User: The target is a TlpA disulfide reductase family protein from Metabacillus fastidiosus. Its site is a largely hydrophobic patch of loops flanked by helices and strands, and the binder is a nanobody.

Target sequence: MKKIMTAFLFFTIMLSTEAQAFAENGEAIDFELNTIDGHSKKLSDYKEKIVILNFWTSWCEYCYEEMMELNALYHEADKTEVELLAINITSQERSEEDVRHFVRVNKMTFPVLLDKKGEVMKKYRILGIPTTIIIDEEGMIKKTMFGPVTKKVIEEEIKK

Starting nanobody: QVQLQESGGGVVGPGGSLRLACAFSGRVEGIFFIAWFRQTPGEERDFVAAIARHSRLISYGDFVEGRFTITRDNAKNTVNLQMNFLKPEDTADYYCAAFVYVSKGTTEEYWGQGTQVTVSS

Co-folded model of the target and the binder:
């Protein structure tokens, strides 16, 4: 009992420390951004839904790789329970026309929000793209995933 | 697949400065960002700073309060942490870590061995 507990605590502490340092399970920080179509959206508008935040740029090769998966996820999702918000790091873009071109080419049908000042990327400590954050119905950050994601991986995390 | 080596730790008086370096090698193409963490014995690791591999994205832990600056040199595969105005509470082992994309929506973490920073009171 004590020997097993000691080994478990050592292993748990090491894993917990690394996960806790970056994937903090804290309250999601509210924000308000305009969509590419000019409509204002707040994160708090989606209370009681699971919210998937996807941070991306038009020059990001891995962001291209995941767009088909995100389109499929959004198309199949129950919009009364799940929302997908694609947050463009507009402060890192060459132009908004590049963003509009990316949206057209990839046929993105989910909301595209423009972080023109980079304030939302800073609040969420976005350090690489793409980054996907899953927020639960209570507004708590459930998971942060770095790199391109698949529909299946996101669905598995939602069901946990 | 990614090796990291920290250097630049040492002993300094309060208000002093140190410059830490993190050299990384191996399969570096998948690195999304490099980060610094610190740890005192018996405590969880604290986030210190992080810098993206290929963009201007930088983040600092709240306790840094403008005292530290993270930079990178992609030609040398290094990330540096300039630490100014050091306090005794900055005493810790400092680790760099690389966060690497792996297929199937997962990432891997690679850690260095750490470098000790001691700020004498």
């Amino acid at each position: 009992m004590k020997k097993i507990m000691t080994a478990f605590l050592f292993f748990t502490i090491m894993l917990s420390t690394e996960a806790q340092a970056f994937a903090e399970n804290g309250e999601a920080i509210d924000f308000e951004l305009n969509t590419i179509d000019g409509h204002s959206k707040k994160l708090s508008d989606y209370k009681e839904k699971i919210v998937i935040l996807n941070f991306w740029t038009s020059w990001c090769e891995y962001c291209y790789e995941e767009m088909m998966e995100l389109n499929a996820l959004y198309h199949e999702a129950d919009k009364t329970e799940v929302e997908l918000l694609a947050i463009n790091i507009t402060s890192q873009e060459r132009s908004e026309e590049d963003v509009r071109h990316f949206v057209r080419v990839n046929k993105m049908t989910f909301p595209v929000l423009l972080d023109k000042k980079g304030e939302v990327m800073k609040k969420y400590r976005i350090l690489g793209i793409p980054t996907t954050i899953i927020i639960d119905e209570e507004g708590m950050i459930k998971k942060t995933m770095f790199g391109p994601v698949t529909k299946k991986v996101i669905e598995e995390e939602i069901k946990k | 697949q990614v090796q990291l080596q920290e250097s630049g730790g040492g002993v300094v008086g309060p208000g002093g400065s140190l410059r830490l370096a993190c050299a990384f090698s191996g399969r570096v193409e998948g690195i999304f960002f490099i980060a610094w963490f610190r740890q005192t014995p018996g405590e969880e690791r604290d986030f210190v700073a992080a810098i993206a591999r290929h963009s201007r994205l930088i983040s600092y832990g709240d306790f840094v309060e403008g005292r530290f600056t993270i930079t990178r040199d992609n030609a040398k595969n290094t990330v540096n942490l300039q630490m100014n105005f050091l306090k005794p509470e900055d005493t810790a082992d400092y680790y760099c870590a690389a966060f690497v994309y792996v297929s199937k929506g997962t990432t891997e973490e690679y850690w260095g061995q750490g470098t000790q920073v001691t700020v004498s009171s």

Expert: The structures and binding outcomes here are all computational estimates, and none has been measured. Numbering runs sequentially along each chain, without an antibody scheme. Each step is compared with the working design, the best so far.

User: The first swap is A52I in CDR2, where Ala52 has no steady target contact. Is the variant predicted to hold on more tightly?

Expert: Seemingly not; its grip loosens. No reliable pose emerges, so contacts cannot explain the loss, though isoleucine may be too bulky here.

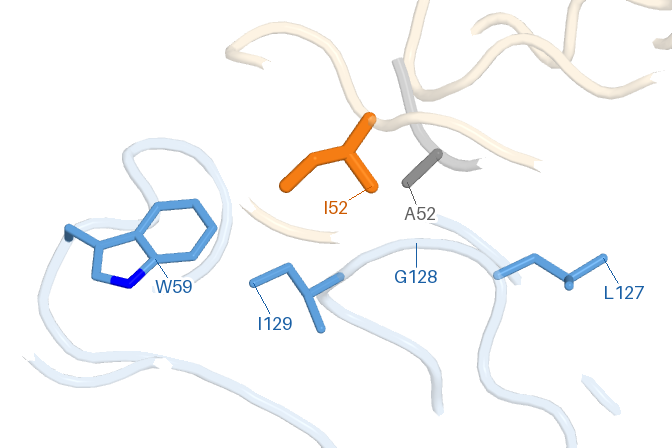
A52I near target Trp59, Leu127 and Ile129, with the old side chain gray, the new one orange and target residues blue. The close-ups each come from a single predicted structure, whose polar contacts are dashed; the description keeps to bonds found in a majority of the models.

User: Gly105 in CDR3 grazes target Met145, Pro148 and Val149. What is the net effect of G105L?

Expert: A net loss in predicted binding. The nanobody's placement becomes uncertain, perhaps because leucine needs more room than this spot offers.

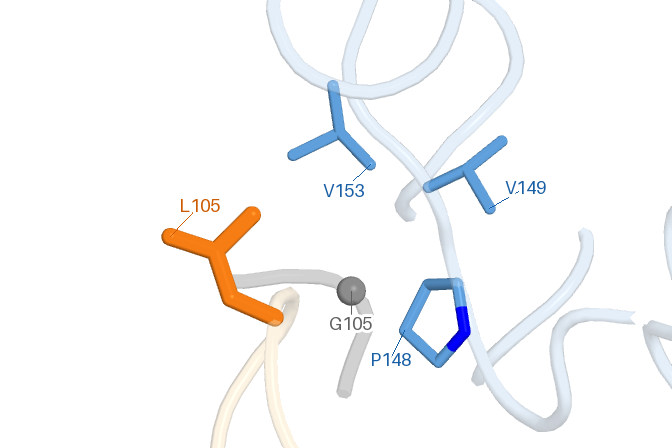
G105L beside target Pro148, Val149 and Val153.

User: Leu57 in CDR2 rests against target Met121. Which way does binding move with L57Q?

Expert: Downward: modelled binding deteriorates. No convincing pose is found, so lost hydrophobic contact is only a possible cause.

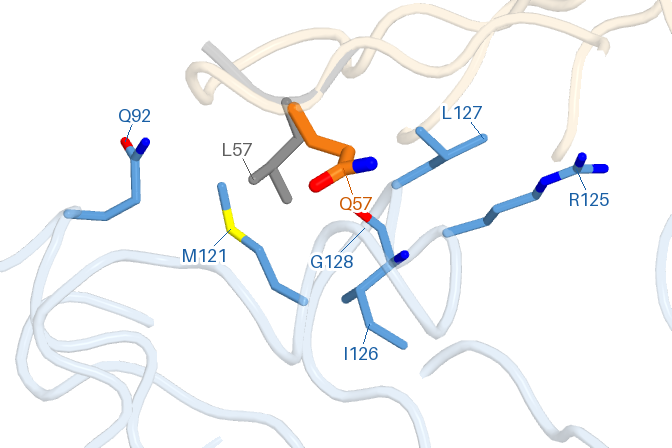
L57Q laid onto the earlier design's pose, near target Gln92, Met121 and Leu127.

User: Ile58 in CDR2 has no lasting target contact. Should I expect I58L to leave binding intact, or change it?

Expert: Expect it to stay about intact. Leucine only brushes target Leu127, probably too lightly to matter. The starting sequence remains the working design.

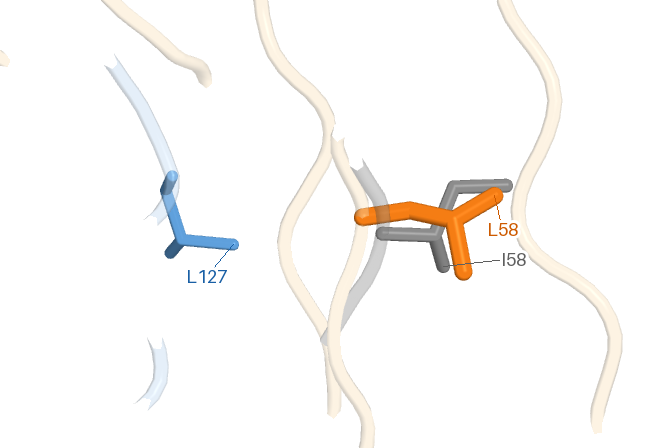
I58L beside target Leu127.

User: Phe32 in CDR1 lies against target Tyr62, Gly128, Ile129, Pro130, Phe146 and Gly147. How would you classify F32A?

Expert: Affinity-reducing, by prediction. There is no dependable pose, and a methyl group presumably cannot reach across the surface that the ring covers.

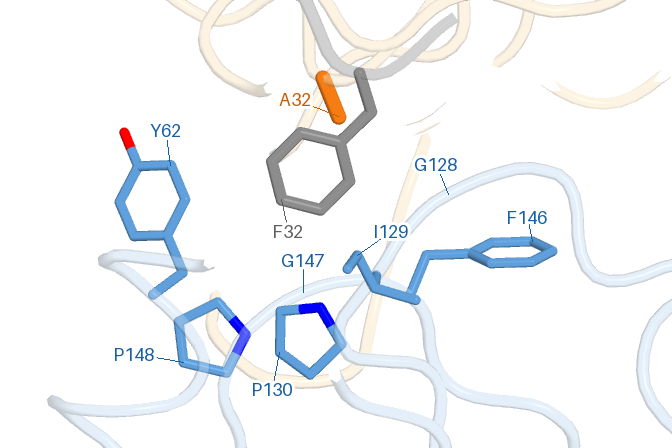
F32A among target Tyr62, Ile129, Pro130 and Phe146.

User: L57F replaces the CDR2 leucine touching target Met121. Does this variant hold on more tightly?

Expert: Seemingly yes, in the prediction. Phe57 keeps target Met121 and adds Trp59, Ile89, Gln92, Leu127, Gly128 and Ile129, suggesting that the broad ring fills this mostly nonpolar area better than leucine.

The pose shifts too. The backbone of binder Ile58 gains a hydrogen bond to target Gln92, while binder Asp62 loses its salt bridge to target Arg125. L57F enters the working design.

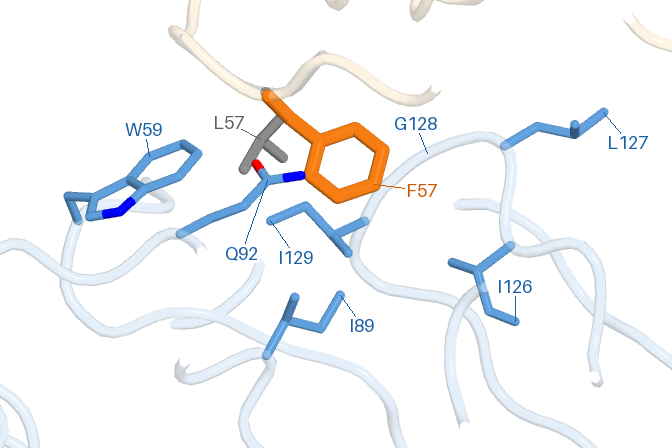
L57F near target Trp59, Ile89, Gln92 and Leu127, with the old binder laid onto the new pose.

User: Binder Phe32 now touches target Tyr62, Ile129 and Gly147, while binder Gly105 skims target Met145 and its neighbours. What is the net effect of F32E with G105A?

Expert: Essentially no net effect is predicted, so neither is kept. In a shifted pose, Glu32 hydrogen-bonds to target Tyr62 and touches Phe146, and Ala105 meets target Met145. These contacts may offset the missing ring, but the swaps cannot be judged separately.

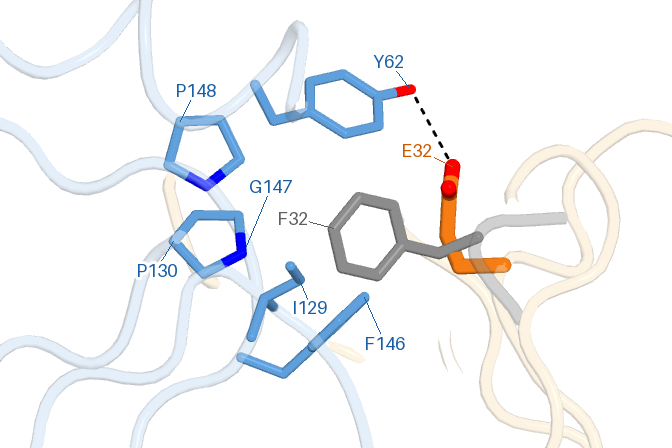
F32E near target Tyr62, Ile129 and Phe146.

User: Binder Phe57 spans the target patch around Trp59, Met121 and Leu127. In which direction does F57N move binding?

Expert: No clear directional change is computed. The pose adjusts, and Asn57 lies against target Leu127, hydrogen-bonding to its backbone and to target Gln92. Well-placed polar bonds may make up for lost packing. Phe57 stays.

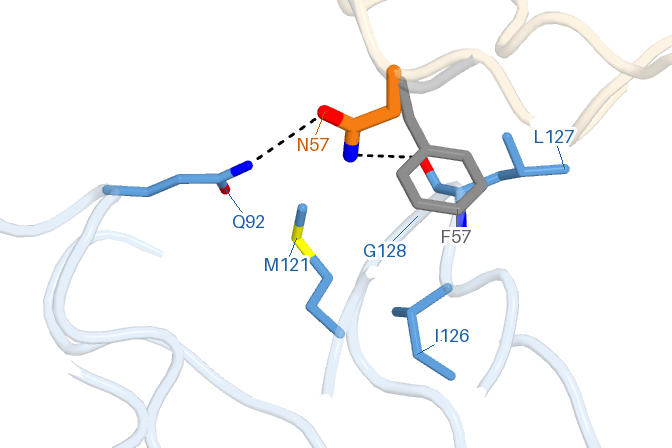
F57N near target Gln92, Met121 and Leu127, with the old binder laid onto the new pose.

User: Binder Phe32 contacts target Tyr62, Ile129 and Gly147, and binder Ile58 bonds to target Gln92 through its backbone. Would F32Y with I58T leave binding intact?

Expert: It should, with little predicted change. The pose moves, and Tyr32 hydrogen-bonds to the target backbone at Ile129, Pro130 and Gly147, while Thr58 retains the bond to target Gln92. The added bonds may merely repay the cost of displacing water. Neither swap is adopted.

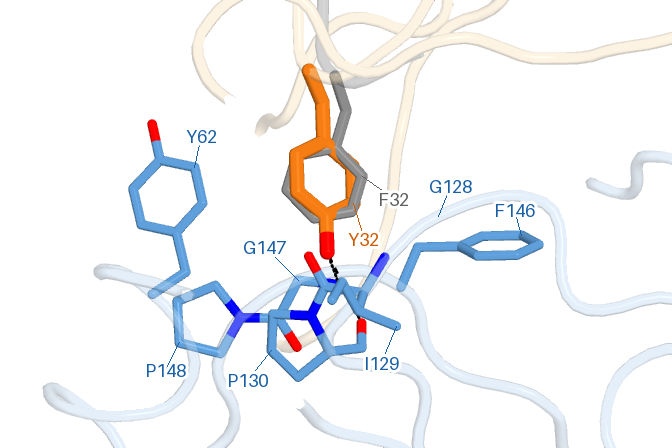
F32Y among target Tyr62, Ile129, Pro130 and Gly147.

User: Arg56 in CDR2 leans on target Trp59. What is the net effect of R56P?

Expert: A large net gain in predicted binding. Pro56 still meets target Trp59, and a shift in pose brings binder Lys104 against target Pro148. The contacts hardly explain so large a gain; proline may stiffen CDR2 in a suitable shape. R56P is carried forward.

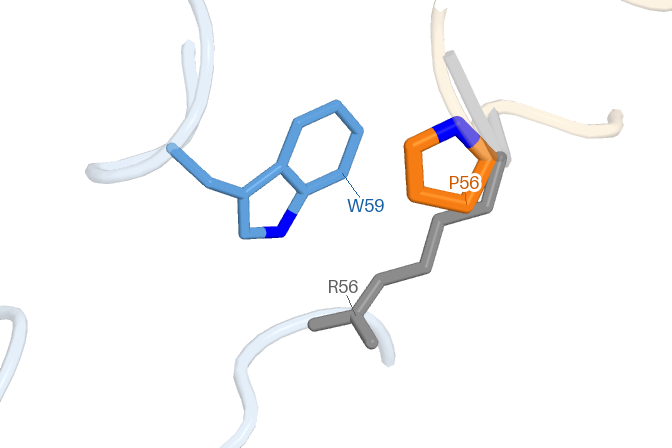
R56P beside target Trp59, with the old binder laid onto the new pose.

User: Phe99 in CDR3 sits against target Phe146. Which way does F99E take binding?

Expert: Neither way appreciably, as modelled. Glu99 touches target Phe22 and Phe146 in an altered pose, while binder Asp46 loses a salt bridge to target Arg125. The ring seems dispensable, but the working design keeps it.

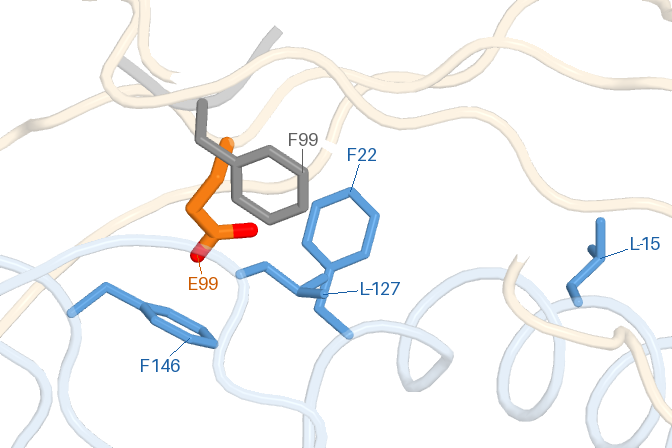
F99E near target Phe22, Leu127 and Phe146.

User: Tyr110 in CDR3 makes no consistent target contact. Should I expect Y110F to change binding?

Expert: Expect it to remain much the same. The pose shifts, but Phe110 also stays off the target, so the hydroxyl probably matters little. The swap is dropped.

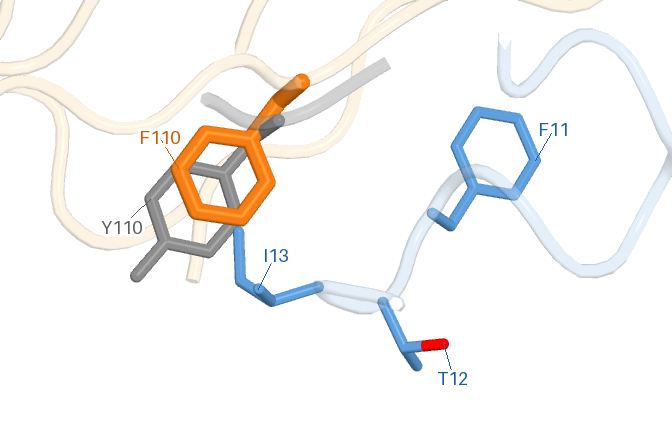
Y110F with target Phe11, Thr12 and Ile13.

User: Ser55 in CDR2 touches target Trp59. Lys104 in CDR3 forms a salt bridge with target Glu65 and contacts Pro148 and Thr150. How would you classify S55D with K104P?

Expert: Affinity-enhancing, by prediction. Asp55 stays on target Trp59, while Pro104 gives up the salt bridge and rests on target Val149 and Thr150. Binder Tyr101 gains a hydrogen bond to the backbone of target Pro148 as binder Gly105 loses one. Proline may help set the shape of CDR3, though neither swap can be credited alone. Both join the working design.

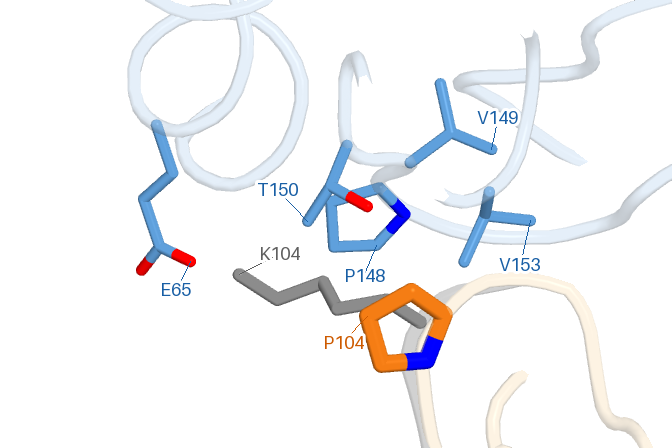
K104P near target Glu65, Pro148, Val149 and Thr150.

User: Binder Phe99 still lies on target Phe146. Does the F99Y variant hold on more tightly?

Expert: Seemingly not; its predicted grip stays similar. Tyr99 makes the same contact, and its hydroxyl apparently finds no partner. Phe99 remains.

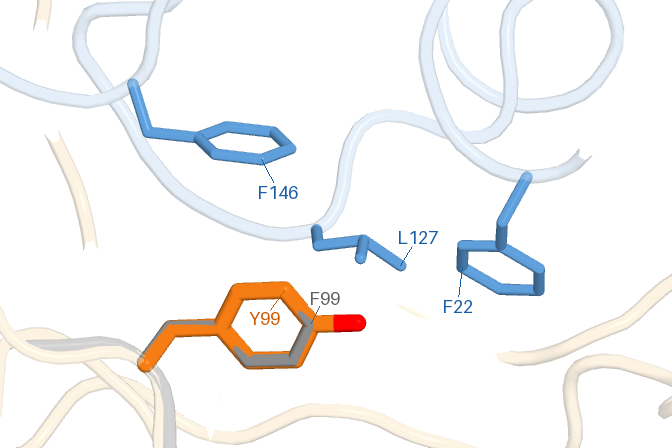
F99Y near target Phe22, Leu127 and Phe146.

User: Binder Phe57 now covers target Ile89, Gln92, Met121 and Ile126 through Ile129. What is the net effect of F57Q?

Expert: A large net loss in computed binding. Gln57 hydrogen-bonds to target Gln92 but packs only against Leu127, and binder Ile58 loses its backbone bond. Polarity alone is an unlikely cause, since asparagine is tolerated in an earlier design. The longer glutamine may place its amide less well, or the loop may now be less adaptable.

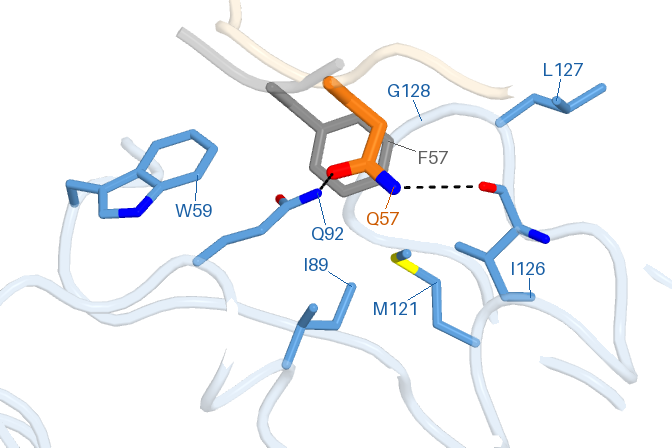
F57Q among target Ile89, Gln92, Met121 and Leu127.

User: Binder Gly105 lightly touches target Lys143, Met145, Pro148, Val149 and Val153. In which direction does G105Y move binding?

Expert: Steeply downward, in the prediction. Tyr105 reaches target Val153 and hydrogen-bonds to Glu156, but binder Pro104 comes off target Val149. As with leucine, bulk may keep the loop from lying close.

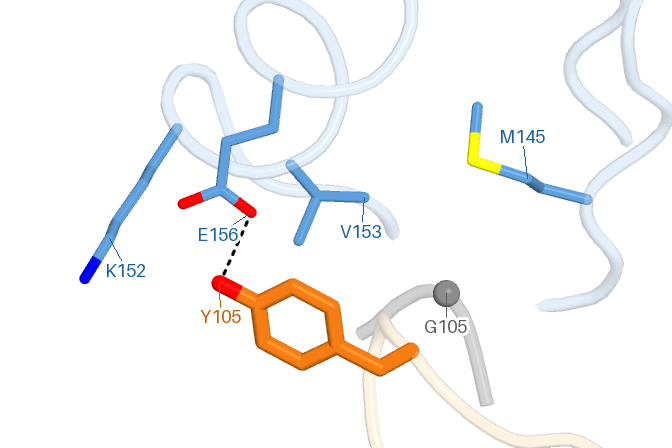
G105Y near target Met145, Val153 and Glu156.

User: In CDR2, Ala50 contacts target Leu127, and the binder's Ile58 backbone bonds to target Gln92. Should I expect A50L with I58V to leave binding intact, or change it?

Expert: Expect a change, much for the worse. Leu50 still meets target Leu127, but the pose shifts and Val58 only grazes target Gln92. Binder Phe33 leaves target Leu127, and binder Ser59 loses its hydrogen bond to the backbone of target Ile126. Crowding by leucine is plausible, though either swap could be responsible. Neither is kept.

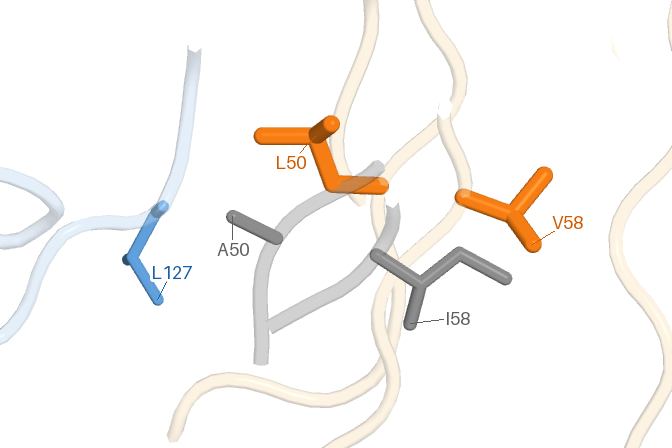
A50L and I58V beside target Leu127.

User: Which design comes out best overall?

Expert: The one carrying S55D, R56P, L57F and K104P. It is predicted to bind far better than the start, with a confidently modelled interface.

Final sequence: QVQLQESGGGVVGPGGSLRLACAFSGRVEGIFFIAWFRQTPGEERDFVAAIARHDPFISYGDFVEGRFTITRDNAKNTVNLQMNFLKPEDTADYYCAAFVYVSPGTTEEYWGQGTQVTVSS

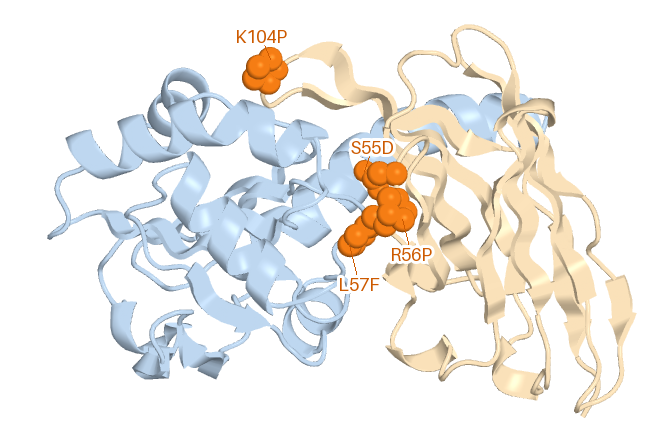
The whole final complex, with the target pale blue, the binder pale orange and side chains that differ from the start as orange spheres.

User: What does this target want from a binder?

Expert: The predictions favor broad packing on the target's Ile126 to Ile129 loop and around its Phe146, supplied by binder Phe32, Phe33 and Phe57, with Tyr101 on target Pro148. Binder position 57 suits phenylalanine, with asparagine comparable in one setting. Position 32 seems to need more reach than alanine offers, while 99 accepts phenylalanine, tyrosine or glutamate.

They also favor proline at binder position 56 against target Trp59, and Asp55 with Pro104 as a pair. Hydrogen bonds from binder Ile58 and Ser59 appear worth preserving, as does a small residue at 105. They argue against glutamine at 57, isoleucine at 52, leucine or tyrosine at 105, and A50L combined with I58V.